The starting design is an 87-residue minibinder that rests its second, third and fourth helices, along with a connecting loop, against a YtzH-like protein from Bacillaceae. Every structure and outcome described here is a computed prediction, untested by experiment.

Target sequence: MTMNYHHQLQLLTDILKNQQDENYGTHDEYEQVEHLISNLLENNDVPDSIKSALMNVEQFAYAHNKDGNQGNFSPDELQKWITDIQQAEMDNKHY

Starting binder: SNYLLEAKDILVSLGSEEGIDIANFSLELAEENNLSPSMILRYMIKQLEEVMKEKGATKESLKALKELKVLAEEARPEEKAADRAAH

Folding the sequences together gives this model.
Amino acid sequence: MTMNYHHQLQLLTDILKNQQDENYGTHDEYEQVEHLISNLLENNDVPDSIKSALMNVEQFAYAHNKDGNQGNFSPDELQKWITDIQQAEMDNKHY
Amino acid sequence: SNYLLEAKDILVSLGSEEGIDIANFSLELAEENNLSPSMILRYMIKQLEEVMKEKGATKESLKALKELKVLAEEARPEEKAADRAAH
């Protein structure tokens, strides 16, 4: 039985915000982000607008997994995706 | 280093339904996603802050919030050190 996806979204954004604040993420945290996104993308209750933002975050997490990635980290892009997820969740709560 | 049990005790000691609910949901979330203690502690803090915004802060909830923040601040450096030692 799947957990309420709103709790998983709140957890995801909390992890991402903390990584942004510290400019650092642990190896385990990037695995947790990938796991959360996989579960959310498979959950049919999650709106398509939220899934689109999640795909961007998935690419970010994959690039930073294991600390050996070579992708550039852009704080502005991460903040945009966090904002997109939070805004989409607020819009869905009113429907 | 039993941060989650300490956090559970703090939330349950509030004596409110909301405190118990936060503890139960947060521990379930942590178990299902294998979350680090600092991450679930921050989640608990945010959930408690939301309850305090909606229902008002009490002397007890302010104390609990402060205690949870201390636990999170203690847990995070340990997690970062373990991560760096492994890599």

On one side of the interface, the binder's Leu29, Leu35 and Tyr43 gather around target Leu11. In the middle, binder Met39 and Arg42 meet target Asn18. The other side is more polar: binder Arg76 forms salt bridges with target Glu22 and Glu29, and binder Asp83 holds the target stretch from Tyr24 to His27. Every replacement is made in the binder, starting from the best design so far, the incumbent.

## Positions 25, 34 and 84

What is Phe25Val/Asn34Asp/Arg84Glu likely to do to binding? Likely nothing, so the starting design stays. Val25 settles against target His7, which the phenylalanine only grazed. Position 34 keeps its backbone hydrogen bond to target Gln32, and position 84 still just brushes target Tyr24. A tie among combined replacements can hide effects that cancel.

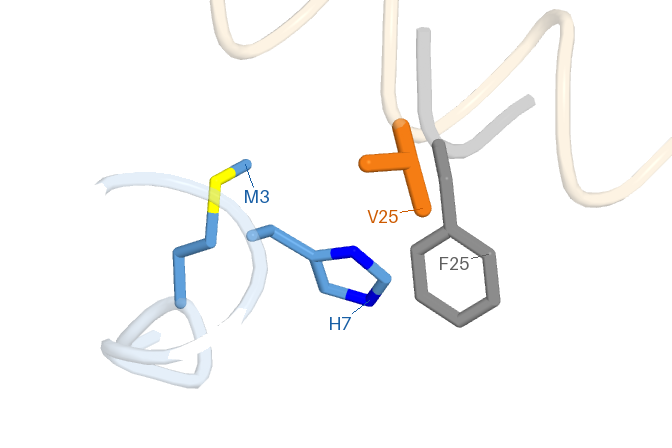
Phe25Val beside target Met3 and His7, with the old side chain gray, the new one orange and the target's residues blue. Each close-up shows one of several predicted models, with close polar atoms joined by dashes; a bond that most other predictions lack is treated as absent in the text.

## Methionine at 76

Does Arg76Met make this a better binder? No, it is predicted to make a worse one. Methionine is long and flexible but uncharged, so it cannot reproduce the salt bridges from the fourth helix to target Glu22 and Glu29. That is the probable cause, though the mutant cannot be placed reliably on the target.

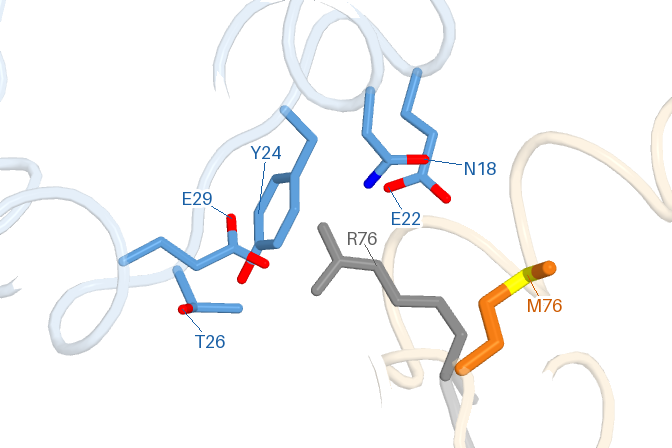
Arg76Met laid onto the earlier design's pose, near target Glu22 and Glu29.

## Positions 42, 76 and 87

A quick check on Arg42Ser/Arg76Lys/His87Arg: gain, loss or wash? A predicted loss. Serine is probably too short to match Arg42's hydrogen bond to target Asn18. Lysine keeps the charge at 76 without arginine's broad hydrogen-bonding tip, and position 87 gives up the ring that lay against target His27. How this mutant sits is uncertain, and no single replacement can be blamed.

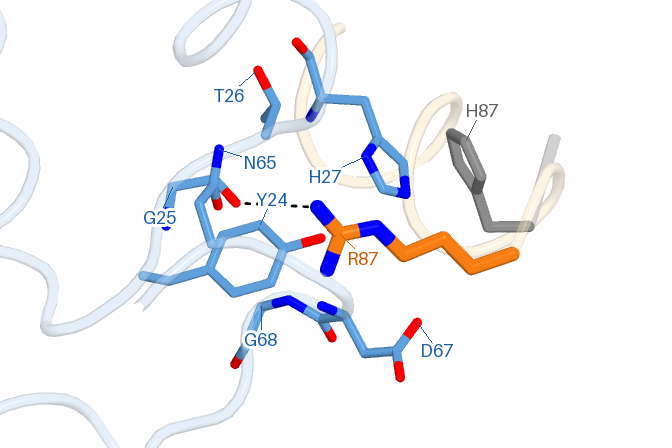
His87Arg near target Thr26, His27 and Asp67.

## Serine at 83

Compare Asp83Ser with the incumbent: which is expected to bind more tightly? The incumbent. Asp83, on the fourth helix, hydrogen-bonds to target Tyr24 and the backbone of target His27. A shorter, neutral serine would plausibly struggle to serve both, although there is no dependable structure of this complex to check.

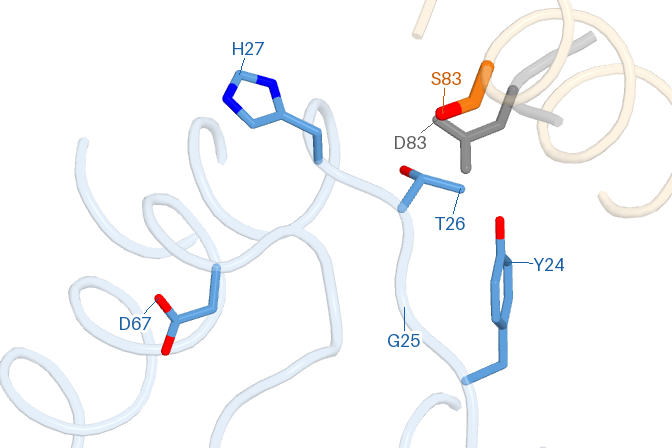
Asp83Ser beside target Tyr24, Thr26 and His27.

## Valine at 25

True or false: Phe25Val alone would cost some binding. False; it is predicted to gain, and it becomes the incumbent. The compact valine on the second helix lies against target His7, apparently fitting where the larger ring hardly made contact. This suggests that Asn34Asp, Arg84Glu or both cancelled its benefit in the first mutant.

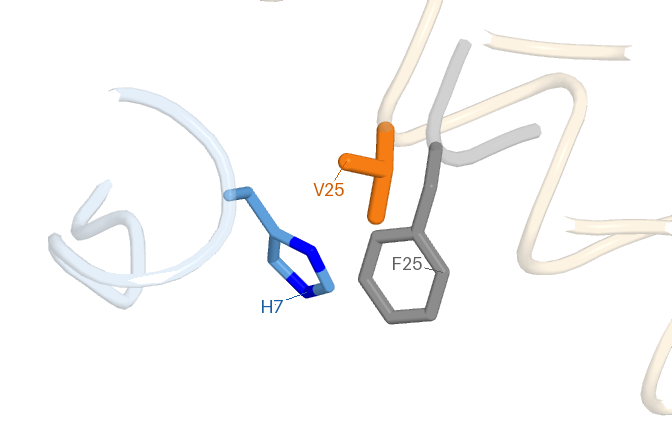
Phe25Val next to target His7.

## Alanine at 76

Is Arg76Ala worse at binding than the incumbent? Yes, it is predicted to be far worse. A methyl group offers neither charge for target Glu22 and Glu29 nor the length to lie along Glu22. Losing both may explain the size of the drop, but the mutant's placement is too uncertain to confirm it.

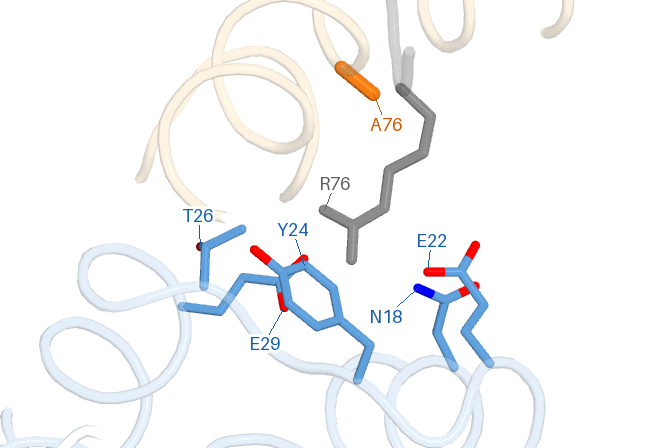
Arg76Ala with target Asn18, Glu22 and Glu29.

## Glutamate at 87

What is His87Glu likely to do to binding? Likely diminish it. The binder's terminal histidine rests against target His27, whereas glutamate leaves that partner and only skims target Asn69. Even at the end of a chain, a ring contact seems to be worth something.

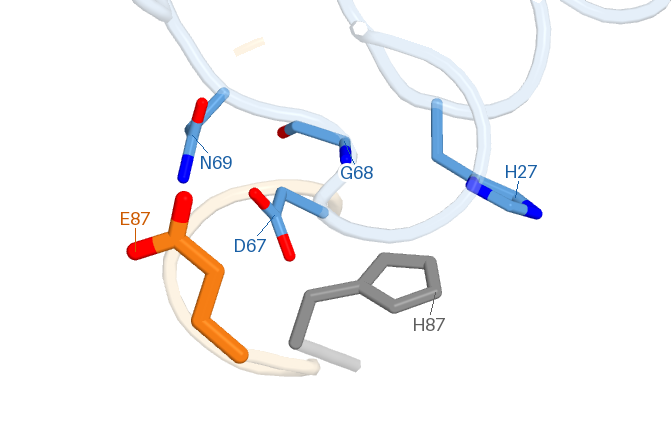
His87Glu near target His27, Asp67 and Asn69.

## Positions 34, 43 and 76

Does Asn34Arg/Tyr43Leu/Arg76Tyr make a better binder? No, a much worse one, by prediction. Leucine cannot supply Tyr43's hydrogen bond to target His7, and tyrosine at 76 cannot form salt bridges. Position 34 bonded to target Gln32 through backbone, so its replacement is harder to judge. With no trustworthy pose, the loss cannot be divided among the three.

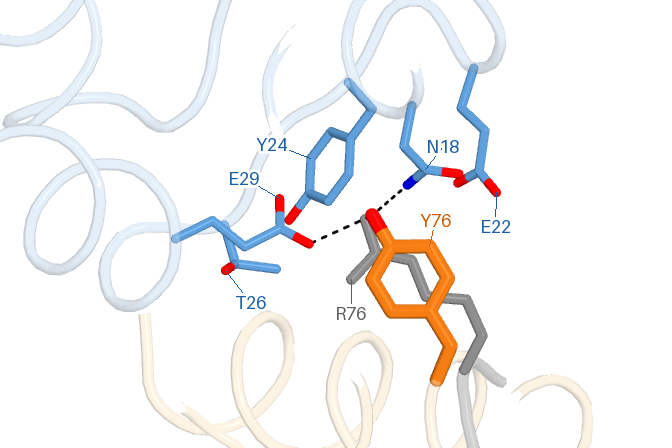
Arg76Tyr with target Glu22, Tyr24 and Glu29.

## Aspartate at 79

Is Glu79Asp a gain, a loss or a wash? A computed loss. Shortening this fourth-helix side chain withdraws a negative charge from target Glu29, which sounds helpful. But binder Arg76 stops lying against target Glu22, and binder Asp83 trades hydrogen bonds to target Tyr24 and His27 for one to the backbone of target Asp28, close to that residue's like charge. Disturbing these neighbours may outweigh the relief.

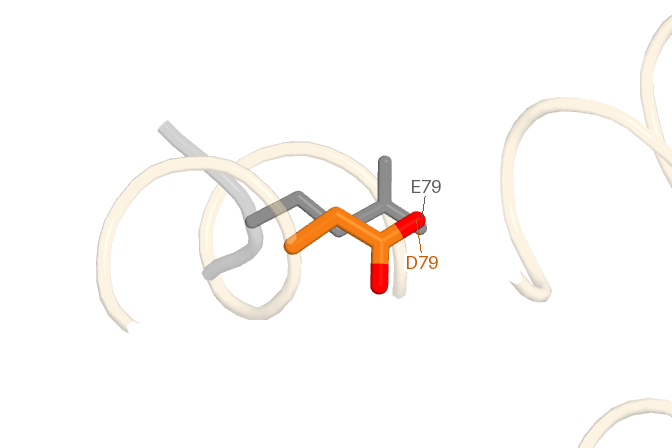
Glu79Asp, with no target residue near enough to be drawn.

## Tyrosine at 35

Set Leu35Tyr beside the incumbent: which binds more tightly? The prediction favors the incumbent. In the binder's loop, tyrosine keeps leucine's contacts with target Leu11 and Gln32 and reaches target Leu36, but binder Asn33 loses its own contact with Leu36. The bulky ring may be crowding out a neighbour.

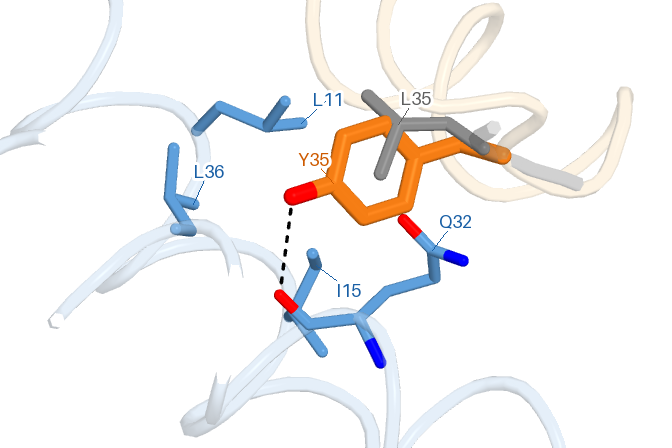
Leu35Tyr among target Leu11, Ile15, Gln32 and Leu36.

## Phenylalanine at 72

True or false: Ala72Phe would weaken binding. False; modelled binding improves, and the replacement is kept alongside Val25. Alanine on the fourth helix had no lasting contact, and the new ring only brushes target Asn18 and Glu22. The benefit may be indirect, since binder Arg42 now forms a salt bridge with target Asp21, lies along target Lys17 and hydrogen-bonds to the backbone of target Asp14.

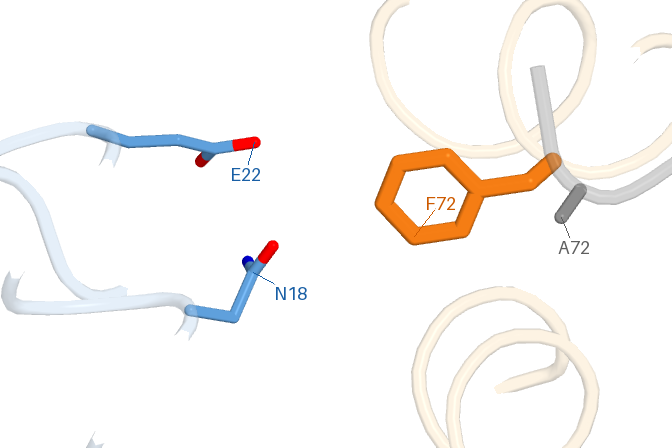
Ala72Phe beside target Asn18 and Glu22.

## Isoleucine at 35

Is Leu35Ile worse at binding than the incumbent? No, it is predicted to be better, and it is carried forward. Isoleucine adds target Leu36 to the contacts with Leu11 and Gln32. Tyrosine did that too, so reach alone is no explanation. Here binder Ser36 also gains a backbone hydrogen bond to target Gln32, and binder Ile40 meets target Leu11, suggesting that the compact, branched shape seats the loop better.

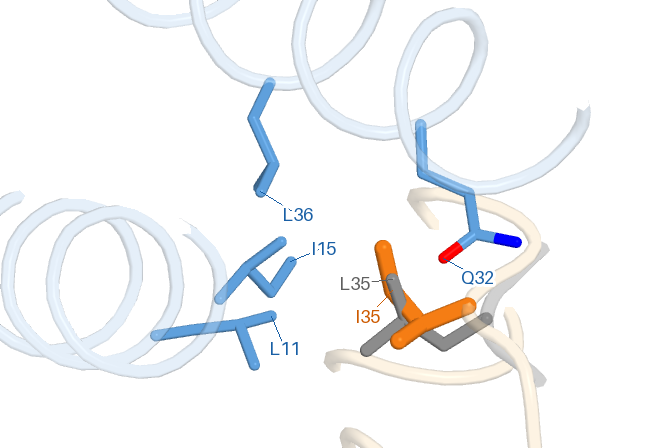
Leu35Ile among target Leu11, Ile15, Gln32 and Leu36.

## Positions 25, 29 and 36

What is Val25Ala/Leu29Ala/Ser36Glu likely to do to binding? Likely reduce it. Ala25 still meets target His7, but where Leu29 spanned target Met3, His7, Gln8 and Leu11, alanine scarcely reaches Leu11. Glu36 hydrogen-bonds to target Thr26 and Gln32 while bringing negative charge near target Asp28 and Glu29. Lost packing and repulsion could both contribute.

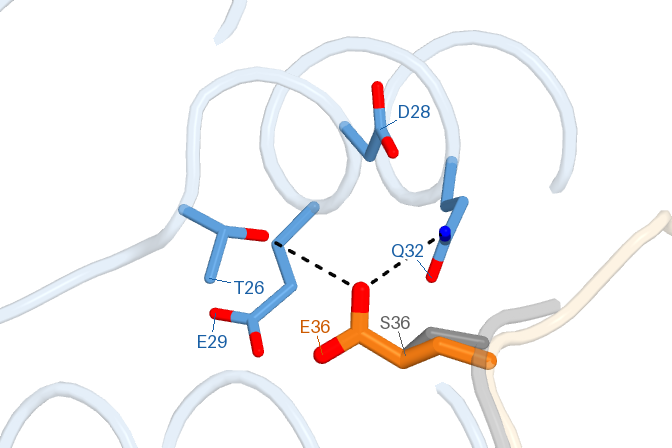
Ser36Glu with target Thr26, Asp28, Glu29 and Gln32.

## Positions 36, 43 and 46

Does Ser36Asp/Tyr43Phe/Lys46Phe improve the binder? No, predicted binding is about the same, and the incumbent stays. Asp36 keeps a hydrogen bond to target Gln32 but sits near the like charge of target Asp28. On the third helix, Phe43 exchanges a hydrogen bond to target His7 for packing against it, and position 46 moves from target Asp14 to Gln10. These changes may be individually minor or may offset one another.

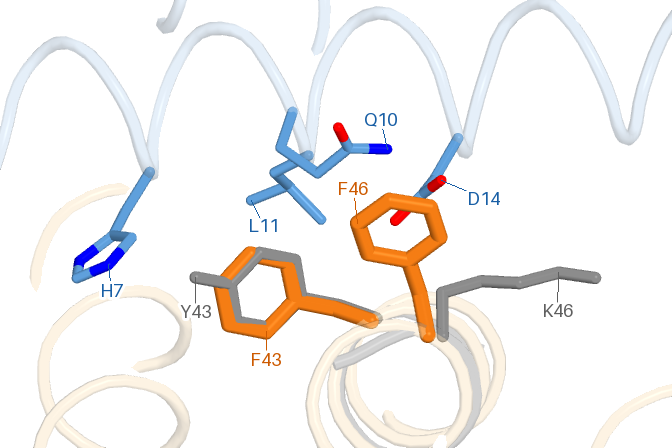
Tyr43Phe/Lys46Phe with target His7, Gln10, Leu11 and Asp14.

## Positions 33, 80 and 83

Gain, loss or wash for Asn33Ser/Lys80Met/Asp83Tyr? A large predicted loss. Ser33 drops the hydrogen bond to target Asn39 and hardly reaches target His35 and Leu36. Met80 forfeits the salt bridge to target Glu22. Tyr83 keeps the bond to the backbone of target His27 and finds target Gln70, but loses the bonds to the Tyr24 and His27 side chains. The damage is spread too widely to assign to one replacement.

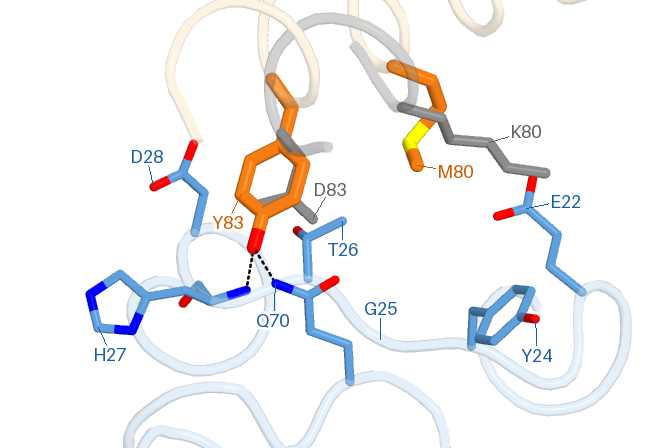
Lys80Met/Asp83Tyr near target Glu22, Tyr24, His27 and Gln70.

## Valine at 80

Compare Lys80Val with the incumbent: which binds more tightly? Neither; they are predicted to be about equivalent, and lysine stays. Valine still lies against target Tyr24 but has no salt bridge to target Glu22. That bridge appears dispensable, perhaps because binder Arg76 already pairs with the same glutamate.

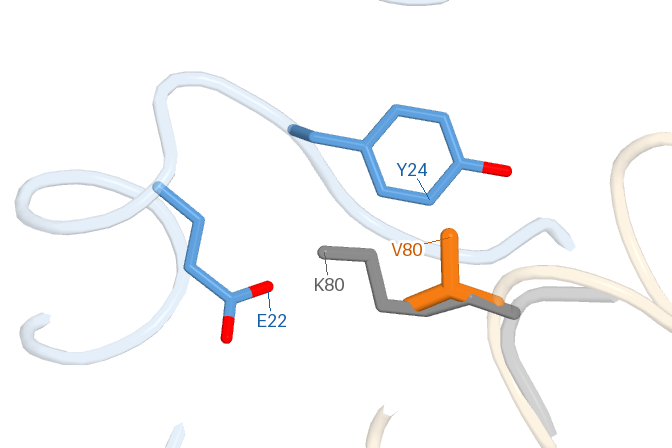
Lys80Val beside target Glu22 and Tyr24.

## Positions 25, 28 and 29

True or false: Val25Asn/Glu28Ser/Leu29Phe would cost binding. True, and the predicted loss is large. Polar Asn25 leaves target His7, and Ser28 lets go of target Met3. Phe29 reaches target Leu36 but also abandons His7, while binder Ile35 and Ser36 each lose a contact. Together the replacements seem to spoil the fit of the second helix and its adjoining loop.

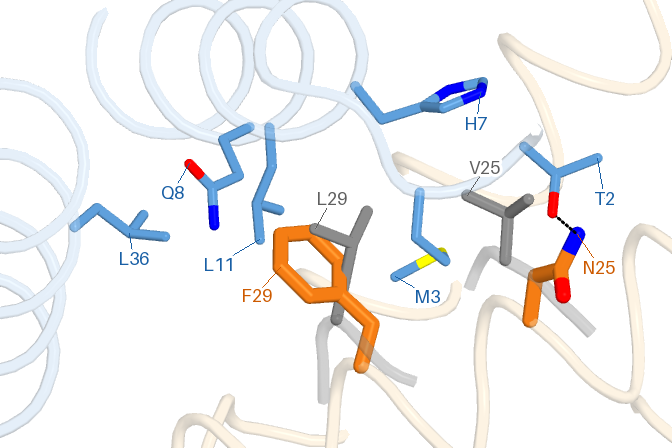
Val25Asn/Leu29Phe with target Met3, His7, Leu11 and Leu36.

## Glutamate at 76

Is Arg76Glu worse at binding than the incumbent? Yes, it is predicted to be worse. The salt bridges give way to a negative charge beside target Glu22, and binder Met39 and Arg42 lose some of their contacts. New ones elsewhere, such as a hydrogen bond from binder Asn33 to target Gln8, apparently do not compensate. Like the other mutants at 76, this fits an acidic patch that prefers arginine.

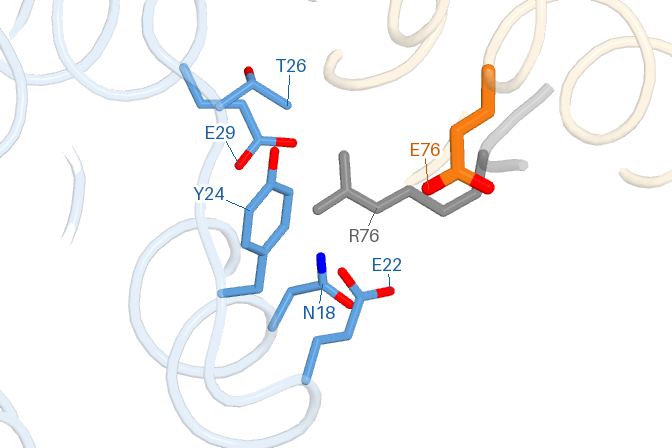
Arg76Glu with target Asn18, Glu22 and Glu29.

## Positions 32, 33 and 43

What is Glu32Lys/Asn33Phe/Tyr43Phe likely to do to binding? Likely enhance it, and all three are kept. Position 32 exchanges a backbone hydrogen bond to target His35 for contact with target Met3. Phe33 gives up asparagine's hydrogen bond but spreads across target Gln8, His35, Leu36 and Asn39. Phe43 likewise loses its bond to target His7 and lies against His7, Gln10 and Leu11. Broader nonpolar coverage plausibly repays the lost bonds, though no mutant isolates any of the three.

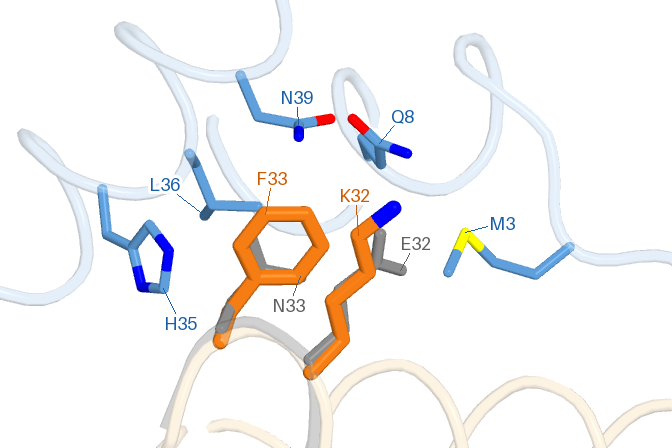
Glu32Lys/Asn33Phe with target Met3, Gln8, His35, Leu36 and Asn39.

## What the target wants

The best design overall carries Phe25Val/Glu32Lys/Asn33Phe/Leu35Ile/Tyr43Phe/Ala72Phe. It is predicted to bind far better than the start, with a confidently modelled interface.

Final binder: SNYLLEAKDILVSLGSEEGIDIANVSLELAEKFNISPSMILRFMIKQLEEVMKEKGATKESLKALKELKVLFEEARPEEKAADRAAH

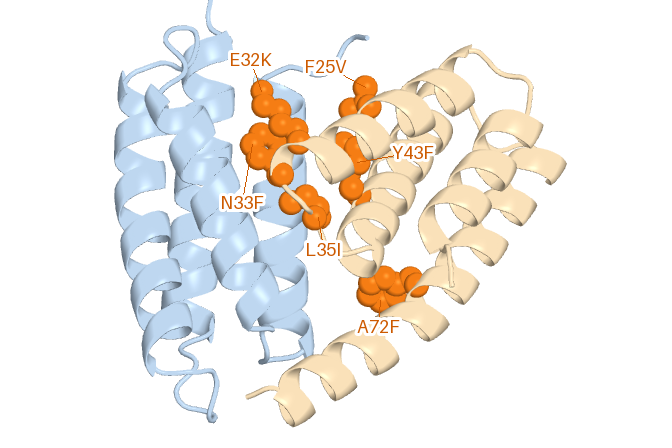
The whole final complex, with the target pale blue, the binder pale orange and the side chains that differ from the start as orange spheres.

Around target Met3, His7, Leu11 and Leu36, the predictions favor nonpolar binder side chains of well-matched size: valine at 25 and isoleucine at 35, each supported alone, and leucine at 29 and phenylalanine at 33, supported only in combinations. Either tyrosine or phenylalanine appears to serve at 43. In the middle, binder Met39 and Arg42 cover target Asn18, and phenylalanine at 72 helps, possibly by positioning Arg42.

On the polar side, the predictions favor arginine at 76 for target Glu22 and Glu29, aspartate at 83 for target Tyr24 and His27, and histidine at 87, with glutamate left at 79. The charge at 80 appears optional. They count against bulky rings at 25 and 35, against combinations that strip packing from the second helix, and most consistently against replacing the binder's Arg76.